# Editing a minibinder against an HNH nuclease domain-containing protein

The target, an HNH nuclease domain-containing protein from Ferrimicrobium: MDENLHGLDLGSIDDFRREYRVSVTKIRLHQPSFRSRVLHAYNSTCAICRLHHPELLDAAHILPDVHPRGAPVVPNGITLCKLHHAAFDRNLLGIRPDFVVEIRSELLREIDGPMLQHDIKEMNGTQLELPGERASRPDTARLEERYQELIEVARPRPYRQGLRSRLVNDNTTDALGPACSMG

The starting design, a 94-residue minibinder: MVLARLKGNEIKIQIDALIRDEEDVKEVREKVKKHMEENVKSKDMLLVIFMLVVESSSEEQVKRLREAIHELAEEFGLEVIIENPDFIKYRKKQ

Backbone model:
């Protein structure tokens, strides 16, 4: 049989299939991480304080990994420095769907050192620094959902005179409920 | 976000984007075109790989973005060898 009649042979087909599988596997293994993608979108700069040192930055999830819409995609990410990331995750700092930074009122009344004053309290009401690419900016629907969670946690609990009223400490960002101040 | 990474004769272009309207499609297309002009046309790349993480409430807009990528690839003398929802692999036409 003339091998030119089909334009291919059985060995060539098997080689093509093998090369295809290897190519697909390599592509999946080399995808840039969520961190790499988010930091790139924000030019490796904290969206709140503008710190530009990748070693001190995180890619924060707007909706957490366990959430149905918590996919590790850039519209679900914000580049934040370690301080602001921690404050955001614990709902001490929120981001409104209009990109305004909101600090919990309890923190605004606290007096502490310079980091609370300058890097937390003074950020209240400031505008989030957004990626220049519109398609890279935070998903406002995800922000809205996250902000509603912050509002629910921040709702004042009914004030009661009584020792029992301090047994539940779930009004903050910490799901484990530490018995600390509202800090 | 449109991020290009070079490795040998291969360029990987990561797209991670929320597409809400036609302006977002145009924005991503222009970013991709710029990367292809800078890295595919001028550097004689043999393989171009797109990695796609694209969200949209409109399947039509996702289709238009993919069509725009195919059109750009044709302009740069590339032919598709693998395509699925997550990525598109092109090689240089002979």
């Amino acid at each position: 049989m003339d091998e030119n009649l089909h334009g291919l042979d059985l060995g060539s087909i098997d080689d093509f299939r093998r090369e295809y599988r290897v190519s697909v596997t390599k592509i999946r293994l080399h995808q840039p991480s969520f961190r790499s993608r988010v930091l790139h979108a924000y030019n490796s700069t904290c969206a709140i304080c503008r710190l530009h040192h990748p070693e001190l930055l995180d890619a924060a999830h707007i909706l957490p990994d366990v959430h149905p819409r918590g996919a590790p995609v850039v519209p679900n990410g914000i580049t934040l420095c370690k301080l602001h990331h921690a404050a955001f995750d614990r709902n001490l700092l929120g981001i409104r769907p209009d990109f305004v930074v909101e600090i919990r009122s309890e923190l605004l009344r606290e007096i502490d050192g310079p980091m609370l004053q300058h890097d937390i309290k003074e950020m209240n009401g400031t505008q989030l620094e957004l990626p220049g690419e519109r398609a890279s900016r935070p998903d406002t629907a995800r922000l809205e959902e996250r902000y509603q969670e912050l509002i629910e946690v921040a709702r004042p609990r009914p004030y009661r005179q009584g020792l029992r009223s301090r047994l539940v400490n779930d009004n903050t960002t910490d799901a484990l409920g530490p018995a600390c101040s509202m800090g | 976000m449109v991020l290009a990474r070079l490795k040998g004769n291969e360029i990987k272009i990561q797209i991670d984007a929320l597409i809400r309207d036609e302006e977002d499609v145009k924005e991503v297309r222009e970013k991709v075109k710029k990367h292809m002009e800078e890295n595919v046309k001028s550097k004689d790349m043999l393989l171009v790989i797109f990695m796609l993480v694209v969200e949209s409430s409109s399947e039509e807009q996702v289709k238009r973005l993919r069509e725009a990528i195919h059109e750009l690839a044709e302009e740069f003398g590339l032919e598709v060898i693998i395509e699925n929802p997550d990525f598109i692999k092109y090689r240089k036409k002979q």

The site includes the target's helical residues Y20, I27, R37, H40 and A41, its loop residues Q31, P32 and V73 to P75, and the stretch from G132 to R142. Nothing here is measured: all structures and effects on binding are computed. Each trial edits the binder, starting from the running best, which at first is the starting design.

## Trial 1: D16M

Binder D16, on strand 2, forms a salt bridge with target R37, lies against V73 and V74, and hydrogen-bonds to the V74 backbone. Does D16M undermine what the running best already does well?

Yes, severely, according to the prediction, and D16 stays. The variant cannot be placed on the target with confidence. Methionine can replace neither the charge pairing nor the hydrogen bond, which probably explains the loss.

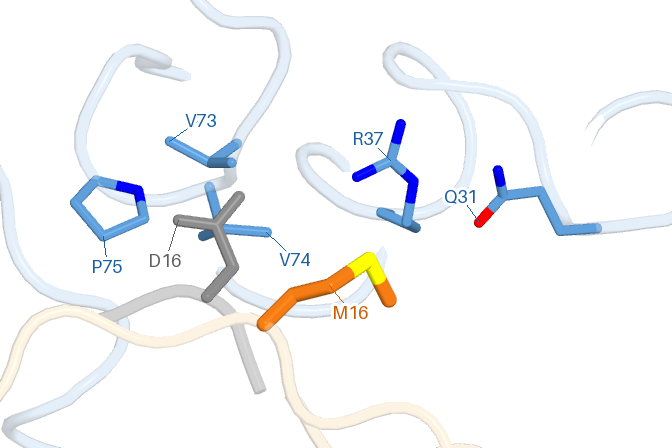
D16M near target R37, V73 and V74, with the old side chain gray, the new one orange and target residues blue. In every panel, a dashed line is a polar contact in that particular model; a bond that most other predictions lack is treated as absent in the text.

## Trial 2: V2M + E23Q

Binder V2, on strand 1, only grazes target H40 and E133, while binder E23, in helix 1, rests against target R134. What does V2M + E23Q do to affinity?

It lowers predicted affinity sharply, and both edits are dropped. No reliable arrangement of the complex emerges. Removing a negative charge beside R134 is a plausible cause, though the longer side chain at position 2 may also matter.

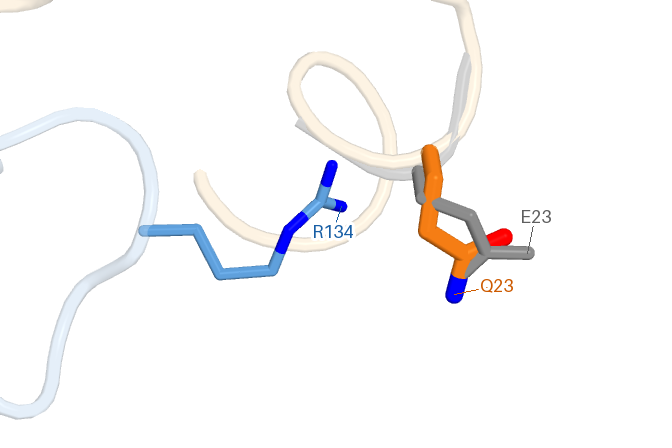
E23Q beside target R134, with the variant overlaid on the earlier design's pose.

## Trial 3: L18Y

Binder L18 sits in a loop against target P75 and D139, its backbone hydrogen-bonded to that of target A135. Which direction does binding move with L18Y?

Steeply downward in the model, so leucine remains. The binder's position becomes uncertain. A tyrosine ring may be too large for this space, displacing the loop and its backbone bond.

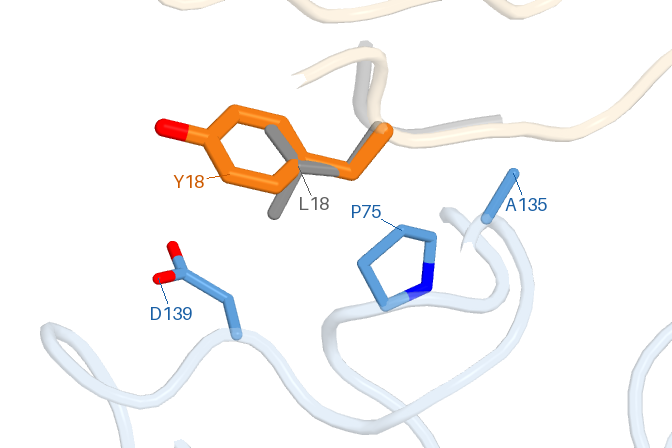
L18Y with target P75, A135 and D139.

## Trial 4: L3V + E27D

Binder L3, on strand 1, touches target P32 and H40. Binder E27, in helix 1, lies along target E133 and R134 and hydrogen-bonds to the backbone of R134 and A135. Does L3V + E27D undermine the running best?

Yes, predicted binding is far weaker, and neither edit is kept. The model finds no convincing fit. Both edits preserve chemical character but shorten the side chain, suggesting that reach matters at one or both positions.

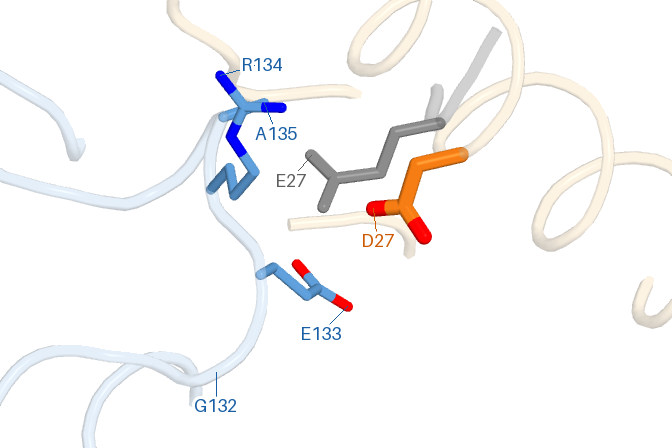
E27D alongside target E133, R134 and A135.

## Trial 5: Q14L + H35Y

Binder Q14, on strand 2, leans on target P32 and R37. Binder H35, in helix 1, has no lasting contact with the target. What does Q14L + H35Y do to affinity?

It raises predicted affinity greatly, and this variant becomes the running best. Binder L14 rests against target R37, while Y35 still makes no steady contact. Leucine may suit the hydrocarbon part of the arginine better than an amide does, and tyrosine could help the binder's own fold. The gain cannot be assigned to either alone.

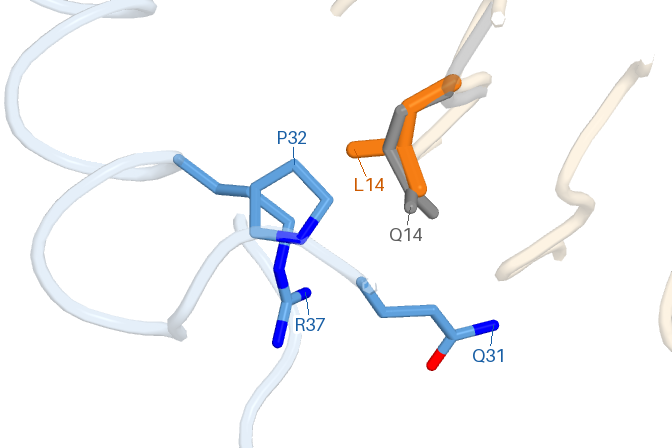
Q14L near target Q31, P32 and R37.

## Trial 6: D24S

Binder D24, in helix 1, makes a salt bridge with target R134. Which way does binding move with D24S?

Far downward, the model predicts, so D24 is retained. No trustworthy bound structure results. Serine is short and neutral, and the binder's neighboring acids apparently cannot make up for the missing bridge.

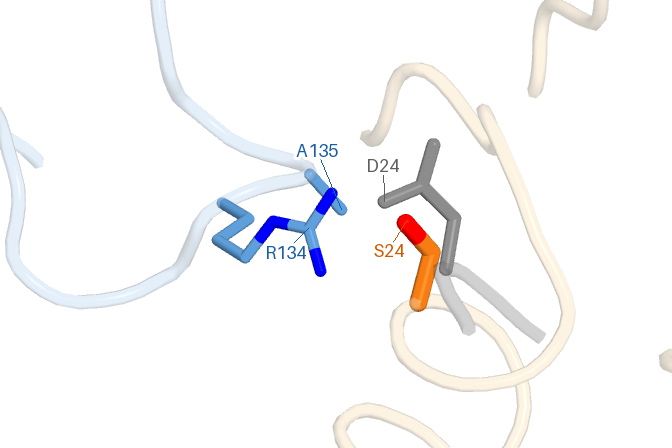
D24S next to target R134 and A135.

## Trial 7: V2H + I82F

Binder V2 brushes target H40 and E133, and binder I82, on strand 4, meets target Y20. Does V2H + I82F undermine the existing interface?

Yes, expected binding falls a long way, and the pair is discarded. The docking is too uncertain to reveal new contacts. Each edit replaces a branched, strand-favoring residue with a larger ring, so either might disturb the sheet or crowd the target.

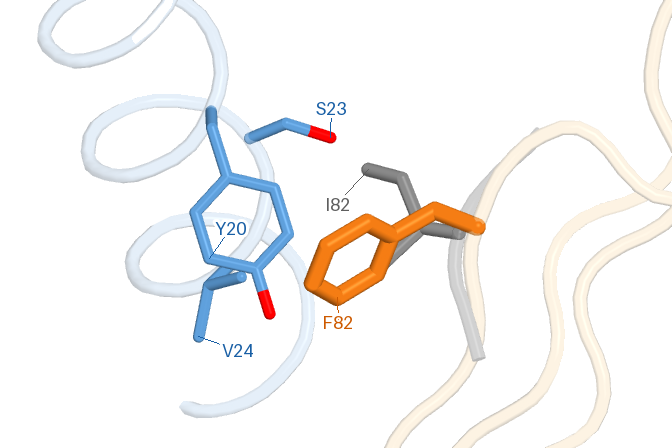
I82F near target Y20, S23 and V24, with the variant superimposed on the earlier design's pose.

## Trial 8: L18I + K89R

Binder L18 contacts target P75, D139 and the A135 backbone. Binder K89, on strand 5, hydrogen-bonds to target S23. What does L18I + K89R do to affinity?

It cuts computed affinity heavily, leaving the running best unchanged. The binder has no well-defined placement. Taken with L18Y, this suggests that position 18 is sensitive to shape, since isoleucine differs from leucine only in branching, but K89R may share the blame.

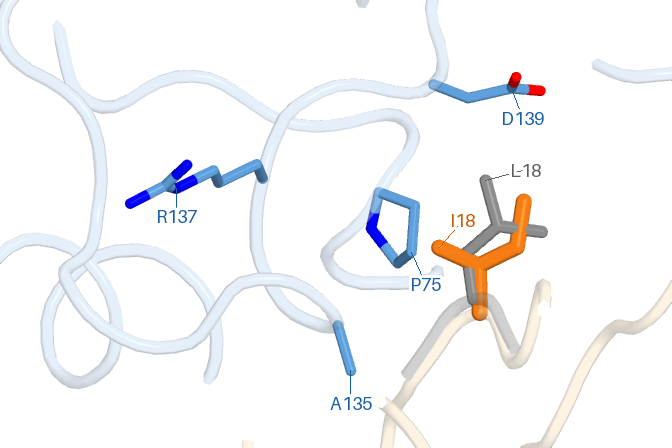
L18I among target P75, A135, R137 and D139.

## Trial 9: M1L + V54T

Binder M1, on strand 1, nestles among target R37, H40, A41 and V74, with backbone hydrogen bonds to E133 and S136. Binder V54, in a loop, has no consistent target contact. Which direction does binding move with M1L + V54T?

Upward in the prediction, and both edits carry forward. L1 keeps the same packing partners and the bond to target S136, while T54 hydrogen-bonds to target R142. Elsewhere, binder F50 replaces I49 against target I27, and binder N84 bonds to target Y20. Binder L3 and D16 lose their packing against target P32 and R37, respectively. The new hydroxyl bond, a less flexible hydrophobic residue at position 1, or both could account for the gain.

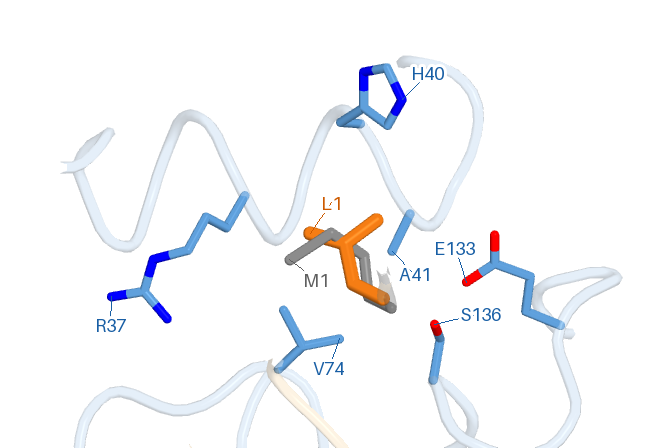
M1L with target R37, H40, A41 and V74.

## Trial 10: L1H

Binder L1 now occupies the patch formed by target R37, H40, A41 and V74, with a backbone bond to S136. Does L1H undermine the running best?

Yes, modelled binding is much poorer, and L1 stays. Histidine hydrogen-bonds to target H40 and E133 and keeps most of leucine's contacts, but no longer lies against R37. Binder L14 also loses a contact with target P32. The patch seems to reward nonpolar packing, as from leucine or methionine, more than added hydrogen bonds.

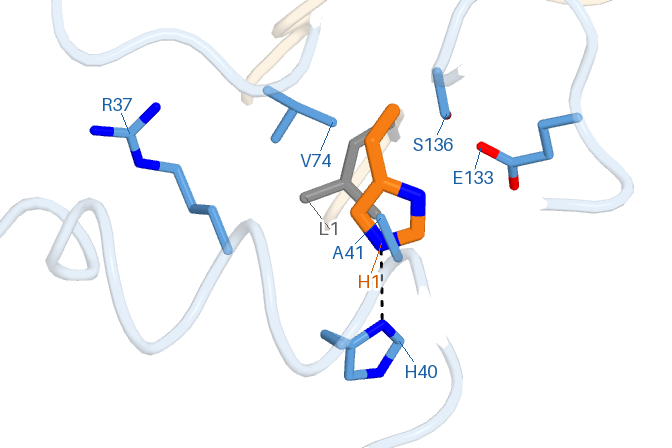
L1H with target R37, H40, E133 and S136.

## Trial 11: E27Y + V48W

Binder E27 lies against target E133 and R134 and bonds to the backbone of R134 and A135. Binder V48, on strand 3, scarcely reaches target I27. What does E27Y + V48W do to affinity?

It lowers predicted affinity, and neither edit is adopted. W48 does settle against target I27. Y27 keeps the packing but lacks the hydrogen bonds, and binder K31 stops resting on target E133. Those losses may outweigh anything tryptophan adds, although the two effects cannot be separated.

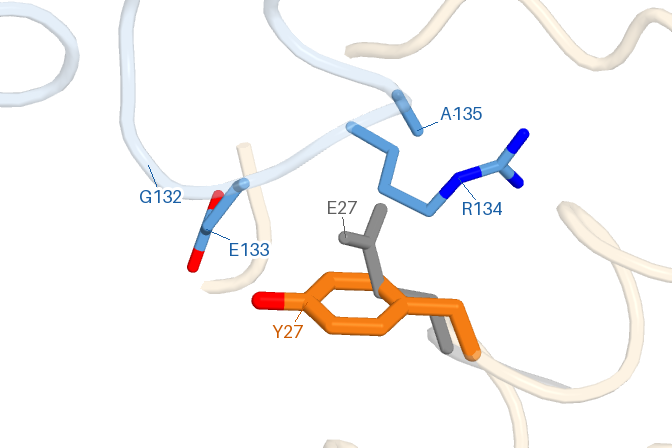
E27Y beside target E133, R134 and A135.

## Trial 12: R20W

Binder R20, in a loop, hydrogen-bonds to the backbone of target R134, bringing two positive charges close together. Where does binding go with R20W?

Sharply downward by the model's estimate, so arginine is kept. The complex loses any dependable geometry. Relief from charge repulsion probably counts for less than giving up the hydrogen bond or accommodating a bulky ring.

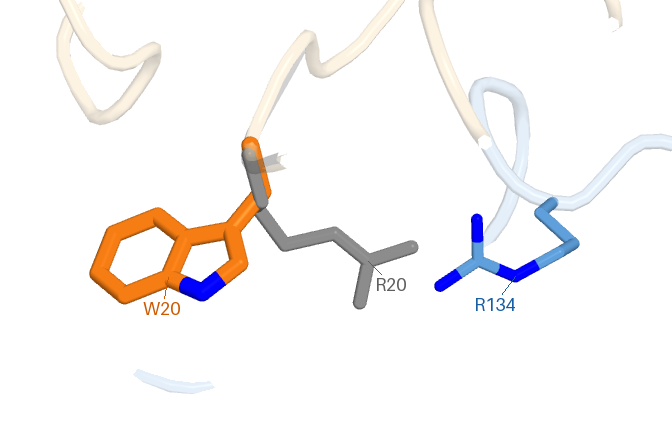
R20W near target R134, with the variant placed in the earlier design's pose.

## Trial 13: E27K

Binder E27 still touches target E133 and R134 and bonds to the backbone of R134 and A135. Does E27K undermine this arrangement?

Yes, the predicted loss is large, and E27 remains. The model cannot settle on how the proteins meet. Lysine cannot accept hydrogen bonds as glutamate does, and it puts positive charge beside R134. The aspartate, tyrosine and lysine variants together are consistent with a need for an acid of glutamate's length.

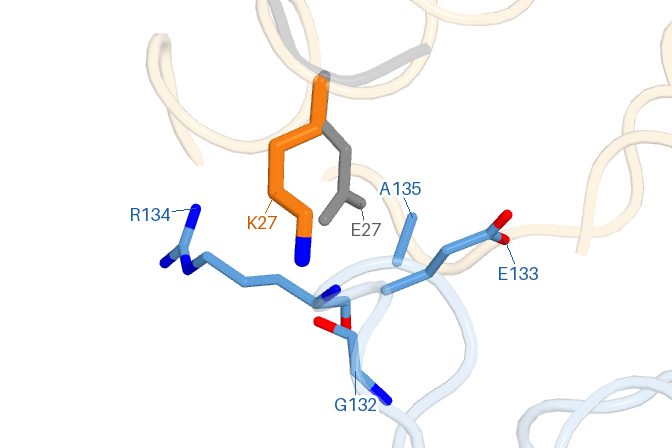
E27K by target E133, R134 and A135, with the variant overlaid on the earlier design's pose.

## Trial 14: L14M

In the running best, binder L14 touches both target P32 and R37. What does L14M do to affinity?

It raises expected affinity, giving a new running best. M14 lies against target Q31 and P32, and binder D16 regains its packing against target R37. Further away, binder N84, D86 and F87 lose contacts with target Y20, R28 and V24, respectively. Methionine is nonpolar like leucine but unbranched, which may let it reach Q31 while leaving R37 room to meet D16.

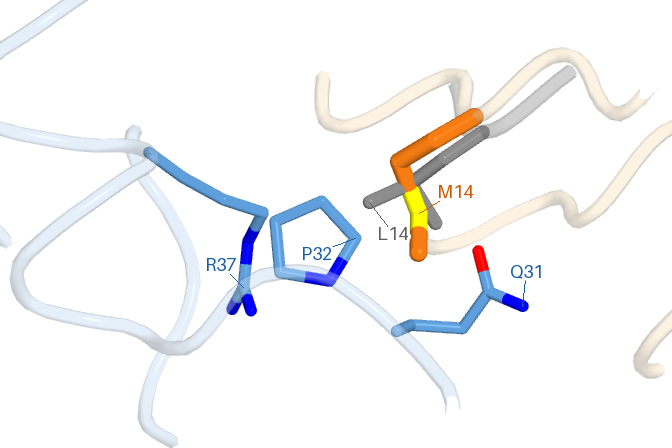
L14M with target Q31, P32 and R37.

## Trial 15: A17I + L18R

Binder A17, on strand 2, touches target A135. Its neighbor L18 contacts target P75, D139 and the A135 backbone. Which direction does binding move with A17I + L18R?

Strongly downward in the prediction, and both edits are set aside. No credible binding mode appears. Arginine could in principle pair with target D139, but extra bulk at either position may push the binder away from A135.

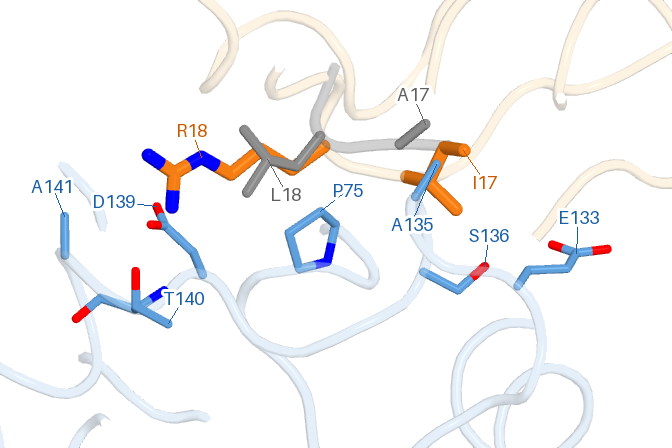
A17I + L18R near target P75, A135 and D139, with the variant superimposed on the earlier design's pose.

## Trial 16: L3Y + R20K

Binder L3 rests on target P32 and H40, while binder R20 sits near the like charge of target R134. Does L3Y + R20K undermine the running best?

Yes, computed binding is far weaker, and the pair is not kept. Y3 touches the same residues, and K20 has no steady target contact. Binder L1 loses its backbone bond to target E133, and binder D16 and E55 lose packing against target R37 and A71, respectively. Meanwhile, binder V2, L52 and T54 gain contacts. This mixed exchange does not clearly explain so large a drop.

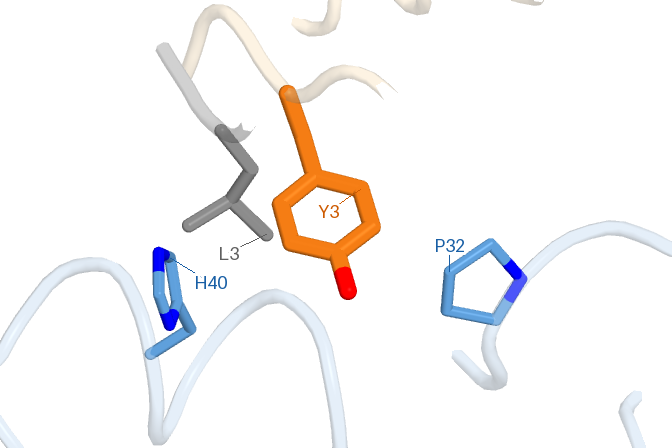
L3Y beside target P32 and H40.

## The final design

The overall best is the design from trial 14: LVLARLKGNEIKIMIDALIRDEEDVKEVREKVKKYMEENVKSKDMLLVIFMLVTESSSEEQVKRLREAIHELAEEFGLEVIIENPDFIKYRKKQ

It carries M1L + Q14M + H35Y + V54T, is predicted to bind far better than the start, and has a confidently modelled interface.

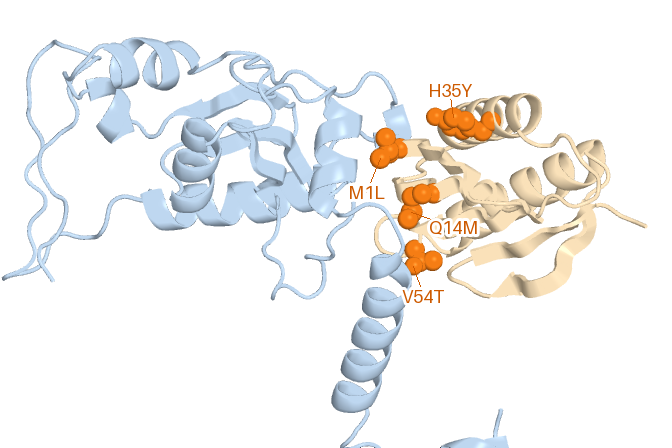
The whole final complex, with the target pale blue, the binder pale orange and side chains that differ from the start as orange spheres.

## What does this target want from a binder?

The predictions favor acids around target R134. Binder D21, E23 and D24 form salt bridges with it, E27 reaches its backbone, and K31 pairs with neighboring target E133. They also favor aspartate at binder position 16, linking target R37 to the V74 backbone.

Around these polar anchors, they favor medium-sized nonpolar side chains: binder L1 against target R37, H40, A41 and V74, L3 against P32 and H40, M14 against Q31 and P32, and L18 against P75 and D139, next to a small binder A17. Binder Y35 and T54 belong to the best design, but neither is tested alone.

The changes to avoid, on these predictions, are removing the charge at binder positions 16 or 24, reversing it at 27, and placing rings at 1, 18 or 20. Paired edits also caution, less firmly, against neutralizing binder E23, shortening E27, or reshaping L3, A17 and L18.